# Side-chain replacements in a minibinder against a Sneathiella tetratricopeptide repeat protein

The target is a tetratricopeptide repeat protein from Sneathiella.

Target sequence: MKYFVYLFLLMMPFGLLGNAQANDFHEGVRILDSGDSIGALTYFKRCAGDGETRCQVAYASFLERGEGVAQDYSKALELYQKAAESGDATAQLNLGAFFENGYGVEADLKEAVIWYSLAARQGRDWALARKDMLITQLGSEDLLFIDKRLADYK

Starting binder sequence: MKESVKKLLEFAKKSEIPPTPGEVFKTEELIGEIDTEDLDEAIKANKEAAKKGEIKEPNAQLLKKILEIVKKKRKK

Here is the predicted structure of the unmutated complex.
């Protein structure tokens, strides 16, 4: 009985779990728009734990600010990094800021420009502005490194 | 002054140097609430706030650049 129940849960269709994750993100946003940021945090933390990229970004922003949860740049960085590698433009922007300023990681302007450039490709104007300002501070060797790294992305 | 522009400037006055990632996200949201015809008012108001010392100069220069990018994109 115990092993049968465990095996049944492993075979549960992915689509049903995906729909629940999407609803949690939408509900978190709805609650946030109503002005209840602590209530929204509960939803975002839960669906971030389930692996939903937009929830990971939302939860990371609460950790970054220390709103309703103790500020934790290292955990926020981890979540932003996951979401940024999945292509989330907000995460790419924020990951760039973390590398630029050394939040939860040693500051690295080359990494900052790489992540800002990816976010800028997705229309994030803040990232474009920061990238353009930072690039003027970098030498040709750094710019070559950045170009090689960006060539691996579409 | 339009309410959307006031909200942007009031938030910019409180931002750190440099703005935190959360402050960046909020700033982009507030700029998105500004109608295209009000962007010049926002650029002017940012400049005036910086002259009064109400917005820290590095942040005001960055905000100016972003507003100009947004204005250029929307004119197309």
């Amino acid at each position: 009985m115990k092993y049968f129940v465990y095996l049944f849960l492993l075979m549960m269709p992915f689509g049903l779990l995906g729909n629940a994750q999407a609803n949690d993100f939408h509900e978190g946003v709805r609650i946030l728009d109503s002005g209840d940021s602590i209530g929204a945090l509960t939803y975002f933390k839960r669906c971030a734990g389930d692996g939903e990229t937009r929830c990971q970004v939302a939860y990371a922003s609460f950790l970054e600010r220390g709103e309703g949860v103790a500020q934790d740049y290292s955990k926020a960085l981890e979540l932003y990094q996951k979401a940024a590698e999945s292509g989330d433009a907000t995460a790419q922007l924020n990951l760039g800021a973390f590398f630029e300023n050394g939040y939860g990681v040693e500051a690295d302007l080359k990494e900052a420009v790489i992540w800002y450039s990816l976010a800028a490709r997705q229309g994030r104007d803040w990232a474009l502005a920061r990238k353009d300002m930072l690039i003027t501070q970098l030498g040709s060797e750094d710019l070559l490194f950045i170009d090689k790294r960006l060539a691996d992305y579409k | 002054m339009k309410e959307s522009v006031k909200k942007l400037l009031e938030f910019a006055k409180k931002s750190e140097i440099p703005p935190t990632p959360g402050e960046v996200f909020k700033t982009e949201e507030l700029i998105g609430e500004i109608d295209t015809e009000d962007l010049d008012e926002a650029i002017k108001a940012n400049k005036e706030a910086a002259k009064k010392g109400e917005i820290k100069e590095p942040n005001a220069q960055l905000l100016k650049k972003i507003l100009e990018i947004v204005k250029k994109k929307r004119k197309k």

All structures and effects described here come from computation, not from experiment.

## The target surface from R124 to M133

Trial 1. Once E28→Q is in place, the binder is predicted to hold the target more loosely. E28, in binder helix 2, forms a salt bridge with target R124, lies against target W126 and hydrogen-bonds to its backbone. Glutamine is similar in size but neutral, so the missing charge is the likely cause, although the variant cannot be placed reliably on the target. The starting sequence remains the working design.

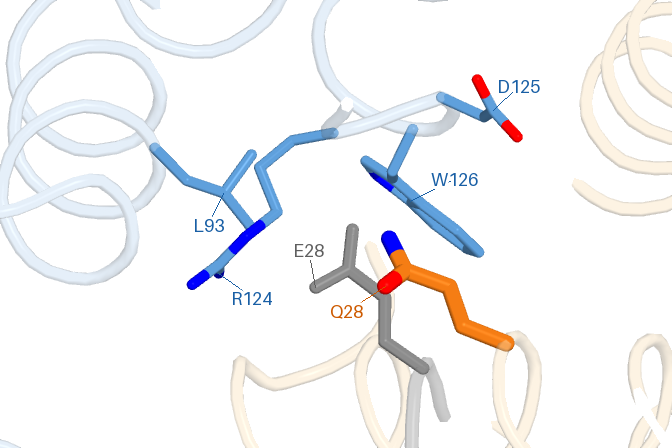
E28→Q near target R124, D125 and W126, with the old side chain in gray, the new one in orange and target residues in blue. In every panel, a dashed line is a polar contact in that particular model; the discussion ignores those that don't recur across predictions.

Trial 2. Under evaluation is L62→S + I69→M, and the result is a looser predicted binder than the working design. In binder helix 4, L62 rests on target W126, A129 and R130, and I69 on target D125, L128 and A129. No dependable binding mode emerges for the variant. Serine offers less nonpolar surface and methionine is more flexible, so either could be responsible. Neither is kept.

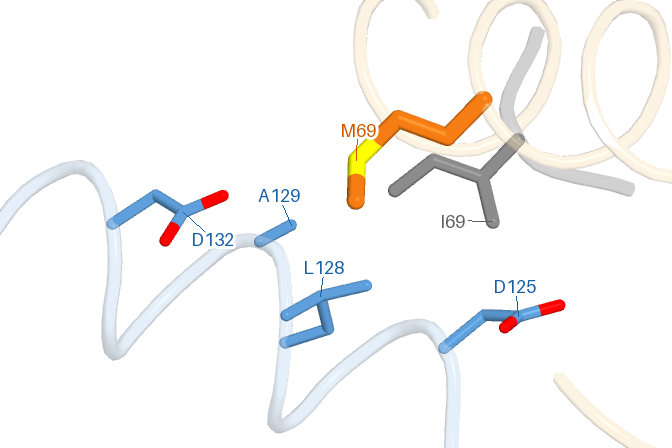
I69→M beside target D125, L128, A129 and D132.

Trial 3. Here the binder carries L62→I and outperforms the working design in predicted binding. Isoleucine still meets target W126 and R130 but exchanges target A129 for M133. Binder F25 gains contact with target R124, while binder K65 and K73 stop packing against target M133 and D125, respectively. Branching nearer the backbone may fit this patch better while preserving its hydrophobic cover. The replacement enters the working design.

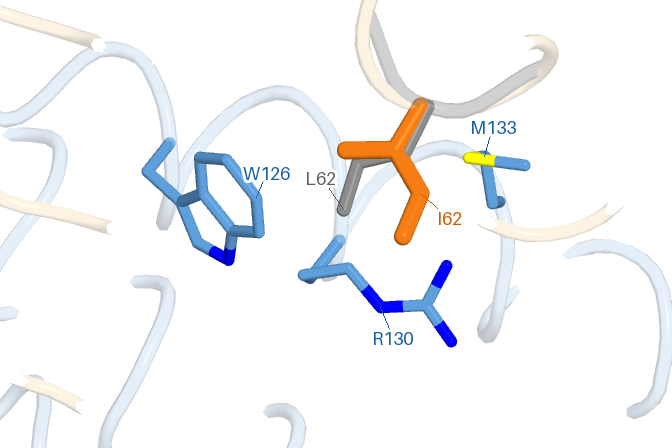
L62→I against target W126, R130 and M133, with the old binder laid onto the new pose.

## The contact face of binder helix 2

Trial 4. If we introduce G22→S + F25→N, we see tighter predicted binding. Binder S22 reaches target R65, where glycine had no lasting contact. Binder N25 trades the phenyl ring's packing on target T90 and R124 for hydrogen bonds to target N94 and R124. The binder shifts, bringing its P21 against target F98, its V24 against target L93, and its E28 into a hydrogen bond with the backbone of target D125. A small amide plausibly suits this polar site, but the two replacements cannot be credited separately. Both are carried forward.

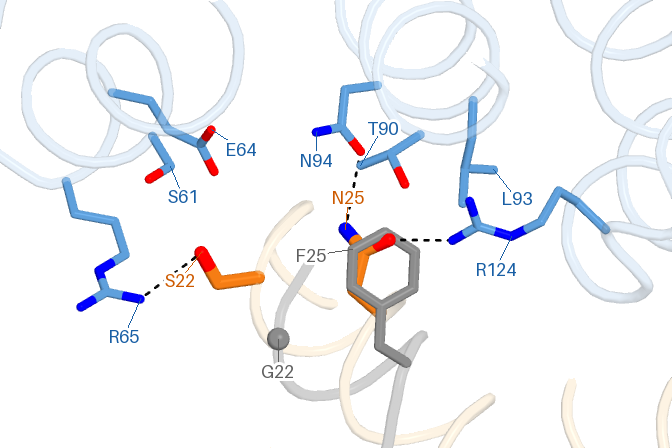
G22→S + F25→N among target R65, T90, N94 and R124.

Trial 5. The complex with the V24→I + E28→R variant is predicted to be far weaker than that with the working design. Binder V24 had fitted against target L93 and W126, and the new contacts cannot be assigned with confidence. Arginine probably turns attraction to target R124 into repulsion, while the larger isoleucine may crowd its neighbours. The pair is discarded.

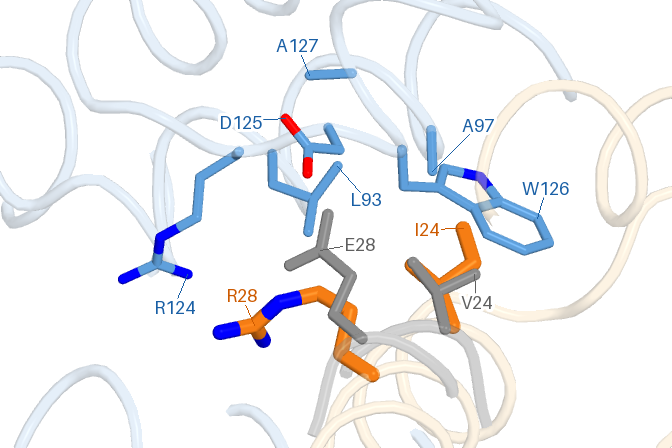
V24→I + E28→R near target L93, R124 and W126.

Trial 6. Once V24→A + G32→A is made, the binder is predicted to hold the target far more tightly. Binder A24 retains target W126 but lets go of L93, and binder position 32 has no steady contact before or after. Binder K65 and K73 gain packing against target D132 and D125, respectively, while binder S22 leaves target R65. A smaller residue 24 may let the binder settle better, and alanine in place of glycine may stabilize helix 2, but their shares are unknown. Both join the working design.

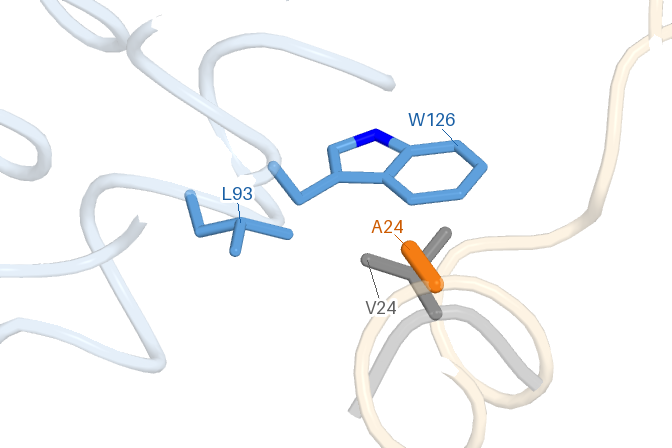
V24→A beside target L93 and W126.

## The contact face of binder helix 4

Trial 7. The pair being evaluated is I62→E + V70→K, which yields a far looser predicted binder than the working design. Binder I62 had covered target W126, R130 and M133, and binder V70 had touched target D125. The variant has no trustworthy placement. Burying glutamate in a largely nonpolar patch is probably costly despite the nearby arginine, though the lysine may also contribute. Neither is retained.

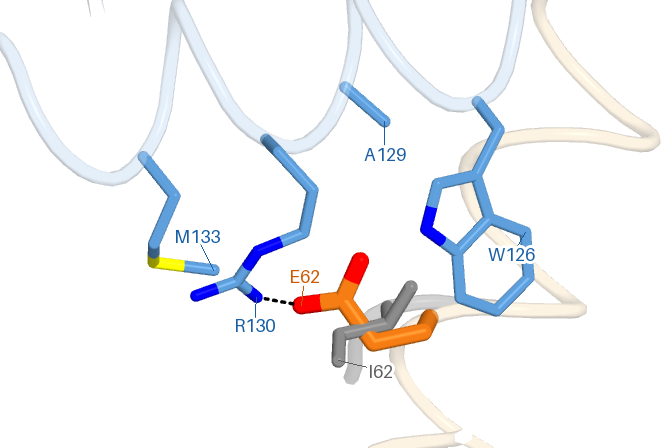
I62→E near target W126, A129, R130 and M133.

Trial 8. Carrying I69→V + V70→K, the binder falls far short of the working design in modelled binding. The shorter binder V69 keeps target D125 and L128 but loses A129. Binder K70 makes no lasting contact, even with the oppositely charged target D125 that valine had touched. Thinner packing at either position could explain the decline, and both replacements are dropped.

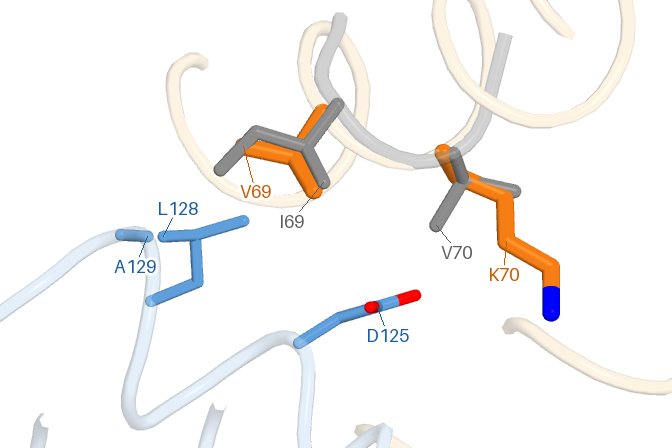
I69→V + V70→K beside target D125, L128 and A129.

## The region around target N94 and R124

Trial 9. If we introduce P21→A + N25→E, predicted binding becomes much looser. Binder P21 had contacted target E64, N94 and F98, of which alanine keeps only N94. Binder E25 merely grazes target T90, L93, N94 and R124, without asparagine's hydrogen bonds. Both losses probably weaken the hold of helix 2, and the working design is unchanged.

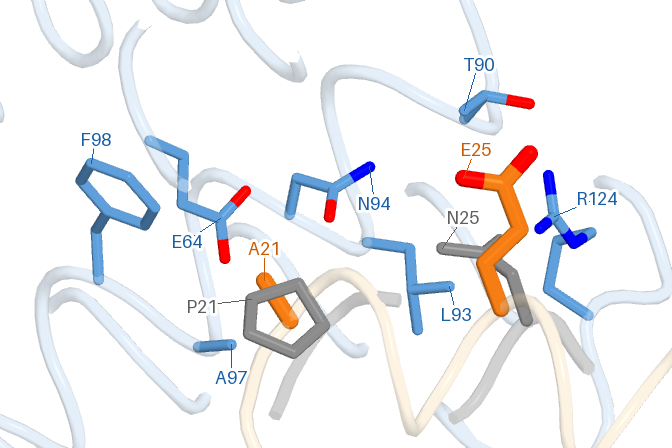
P21→A + N25→E among target E64, N94, F98 and R124.

Trial 10. The complex with the E28→D + Q61→V variant is computed to be much less tight than that with the working design. Binder D28 keeps its contacts with target W126 but loses the salt bridge to target R124 and lies near the like charge of target D125. Binder residue 61 only brushes target M133 in either form. Binder P21 and N25 gain packing on target A97 and L93, respectively, while binder K73 loses its packing on target D125. Reach thus seems to matter alongside charge at position 28, though that replacement is not isolated. The pair is set aside.

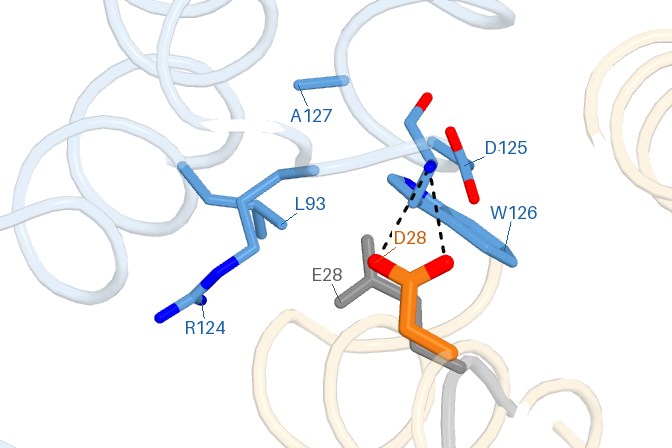
E28→D near target R124, D125 and W126.

Trial 11. With E28→V in place, the binder is expected to hold the target far more loosely. Valine hardly reaches target W126 and can supply neither the salt bridge nor glutamate's hydrogen bonds to the target backbone. Binder N25 also loses its hydrogen bond to target R124, suggesting that E28 helps position that arginine for its neighbour. Glutamate stays.

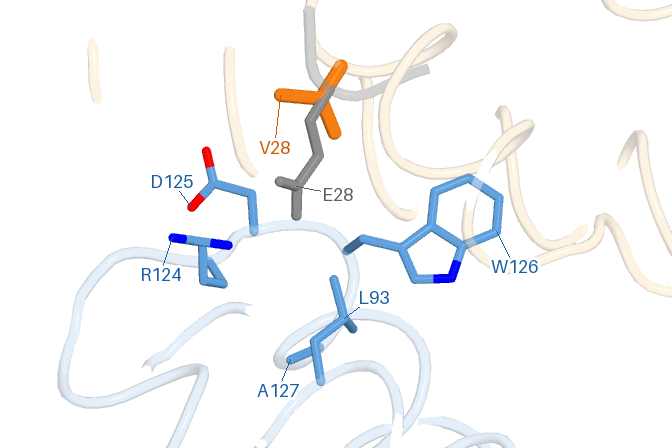
E28→V beside target R124, D125 and W126.

Trial 12. It is N25→W + K73→R that is evaluated, and the result is a much looser predicted binder than the working design. Binder W25 abandons the hydrogen bonds to target N94 and R124 and leans on target L7, L10 and T90. Binder R73 preserves the salt bridge to target D125 but not the packing. Binder P21, E28 and V70 also lose packing on target F98, R124 and D125, respectively. The bulky ring may disturb the overall fit, although the arginine could share the blame. Neither is adopted.

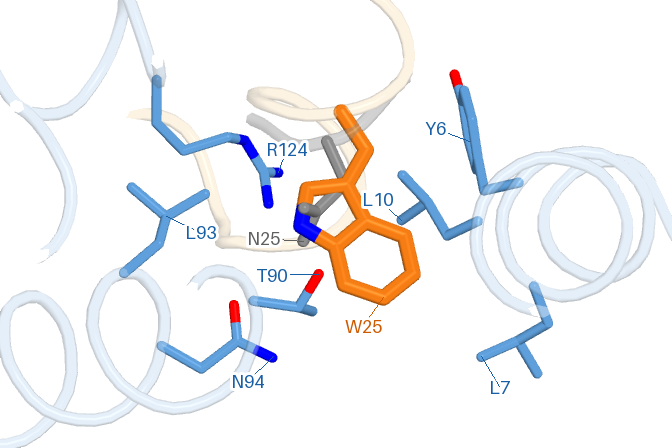
N25→W among target L7, L10, T90, N94 and R124.

Trial 13. Here the binder carries E28→N and greatly underperforms the working design in predicted binding. No reliable bound arrangement is found. Being shorter than glutamate and neutral, asparagine presumably cannot link target R124 to the backbone of target D125 and W126. The working design keeps E28.

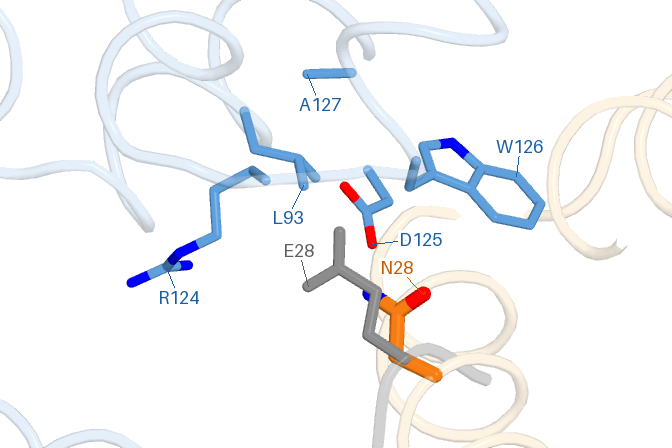
E28→N near target R124, D125 and W126.

## The binder's contact helices and the loop before helix 2

Trial 14. If we introduce K65→M + V70→N, we see looser computed binding. Binder M65 still lies against target A129 and M133 but gives up the packing and salt bridge with target D132. Binder N70 hydrogen-bonds to target D125 instead of packing against it. Binder Q61 gains contact with target M133, and binder K73 a hydrogen bond to the backbone of target G123. These gains apparently do not repay the lost charge pair or valine packing, and the replacements are not kept.

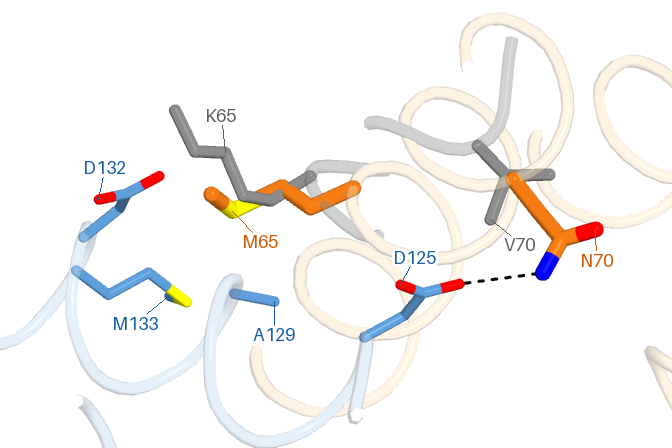
K65→M + V70→N beside target D125, A129, D132 and M133.

Trial 15. The complex with the P21→K + N25→L variant is predicted to be far weaker than that with the working design. Its geometry is too uncertain to assign contacts. Leucine cannot reproduce asparagine's hydrogen bonds to target N94 and R124, and a flexible lysine may fit poorly where proline met target E64, N94 and F98. Both are discarded.

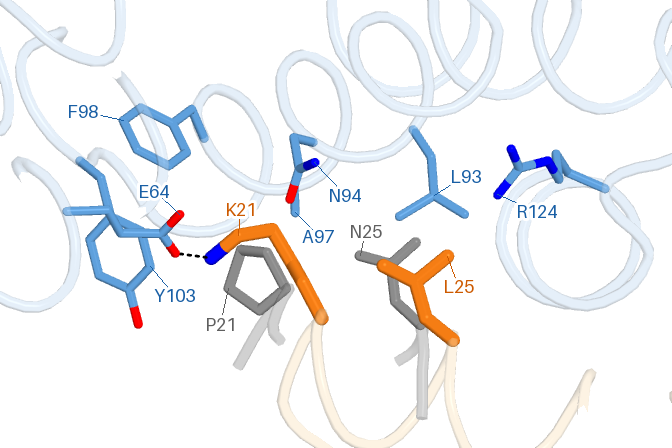
P21→K + N25→L near target E64, N94, F98 and R124.

Trial 16. Once P19→D + N25→V is made, the binder is predicted to hold the target much more loosely. In the binder loop, D19 touches target W126 as proline did, whereas binder V25 loses its hydrogen bonds and only skims target R124. The contacts point to position 25, but a more flexible, charged loop may also matter. The working design stands.

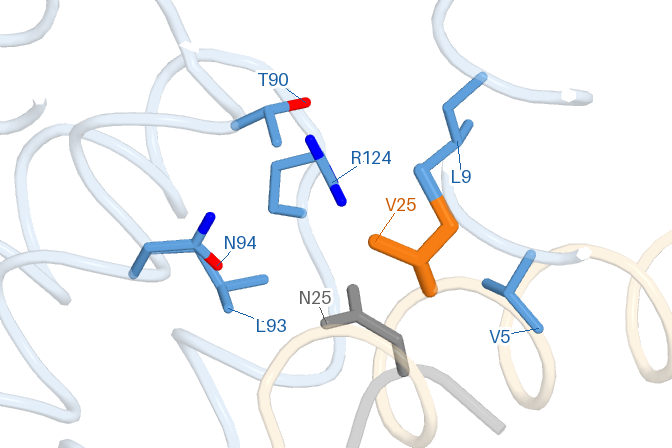
N25→V among target T90, L93, N94 and R124.

Trial 17. Under evaluation is P18→D + K65→Q, giving a far looser predicted binder than the working design. Binder P18 had scarcely met target N101. Now the backbones of binder D18 and P19 hydrogen-bond to target Y103 and N101, respectively, and binder P21 and Q61 gain packing on target A97 and M133. However, binder Q65 retains only target M133, losing A129 and the D132 salt bridge, while binder E28 and V70 lose packing on target R124 and D125. The losses seem to outweigh the gains, and neither replacement is kept.

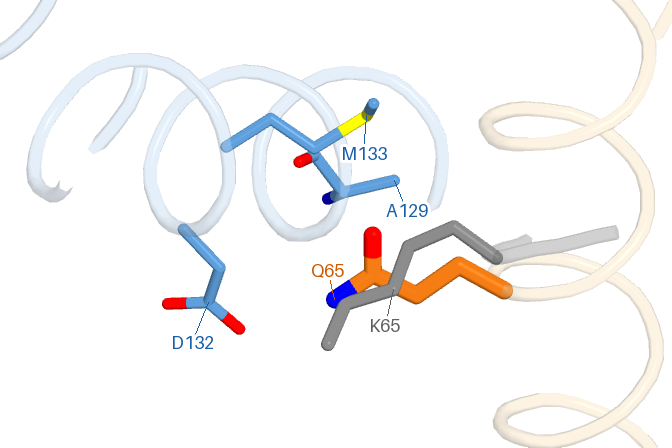
K65→Q beside target A129, D132 and M133.

## The whole interface

The best design comes from trial 6, carries G22→S + V24→A + F25→N + G32→A + L62→I, and is predicted to bind far more tightly than the starting binder, with a confidently modelled interface.

Final binder sequence: MKESVKKLLEFAKKSEIPPTPSEANKTEELIAEIDTEDLDEAIKANKEAAKKGEIKEPNAQILKKILEIVKKKRKK

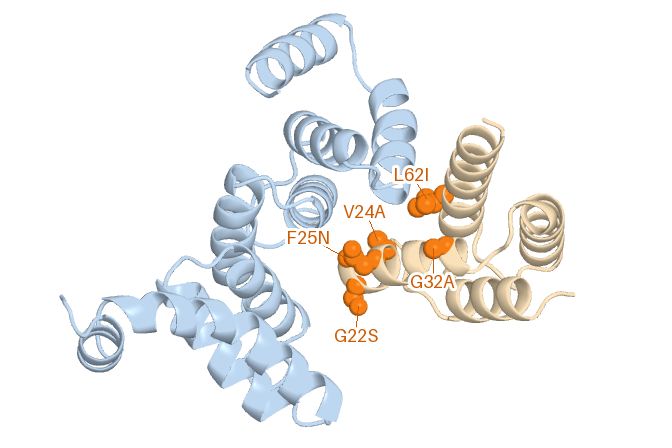
The final complex, with the target in pale blue, the binder in pale orange and side chains that differ from the start as orange spheres.

The predictions favor a binder that surrounds target W126, here with its P19, A24, T27, E28, I62 and I66. The clearest preferences, supported by single replacements, are glutamate at binder position 28, joining target R124 to the adjacent target backbone, and isoleucine over leucine at binder position 62.

Paired replacements suggest further preferences on the binder: proline at 21 against target F98, a small residue at 24 together with alanine at 32, and asparagine at 25 to bond with target N94 and R124. In helix 4, they favor lysine at 65 opposite target D132, and branched nonpolar residues at 69 and 70, near the salt bridge from binder K73 to target D125.

The predictions disfavor shortening, neutralizing or reversing the charge of binder E28. With less certainty, they argue against hydrophobic or acidic residues at binder position 25, polar ones at 62 and 70, and neutral ones at 65. New contacts elsewhere do not appear to compensate for giving up these interactions.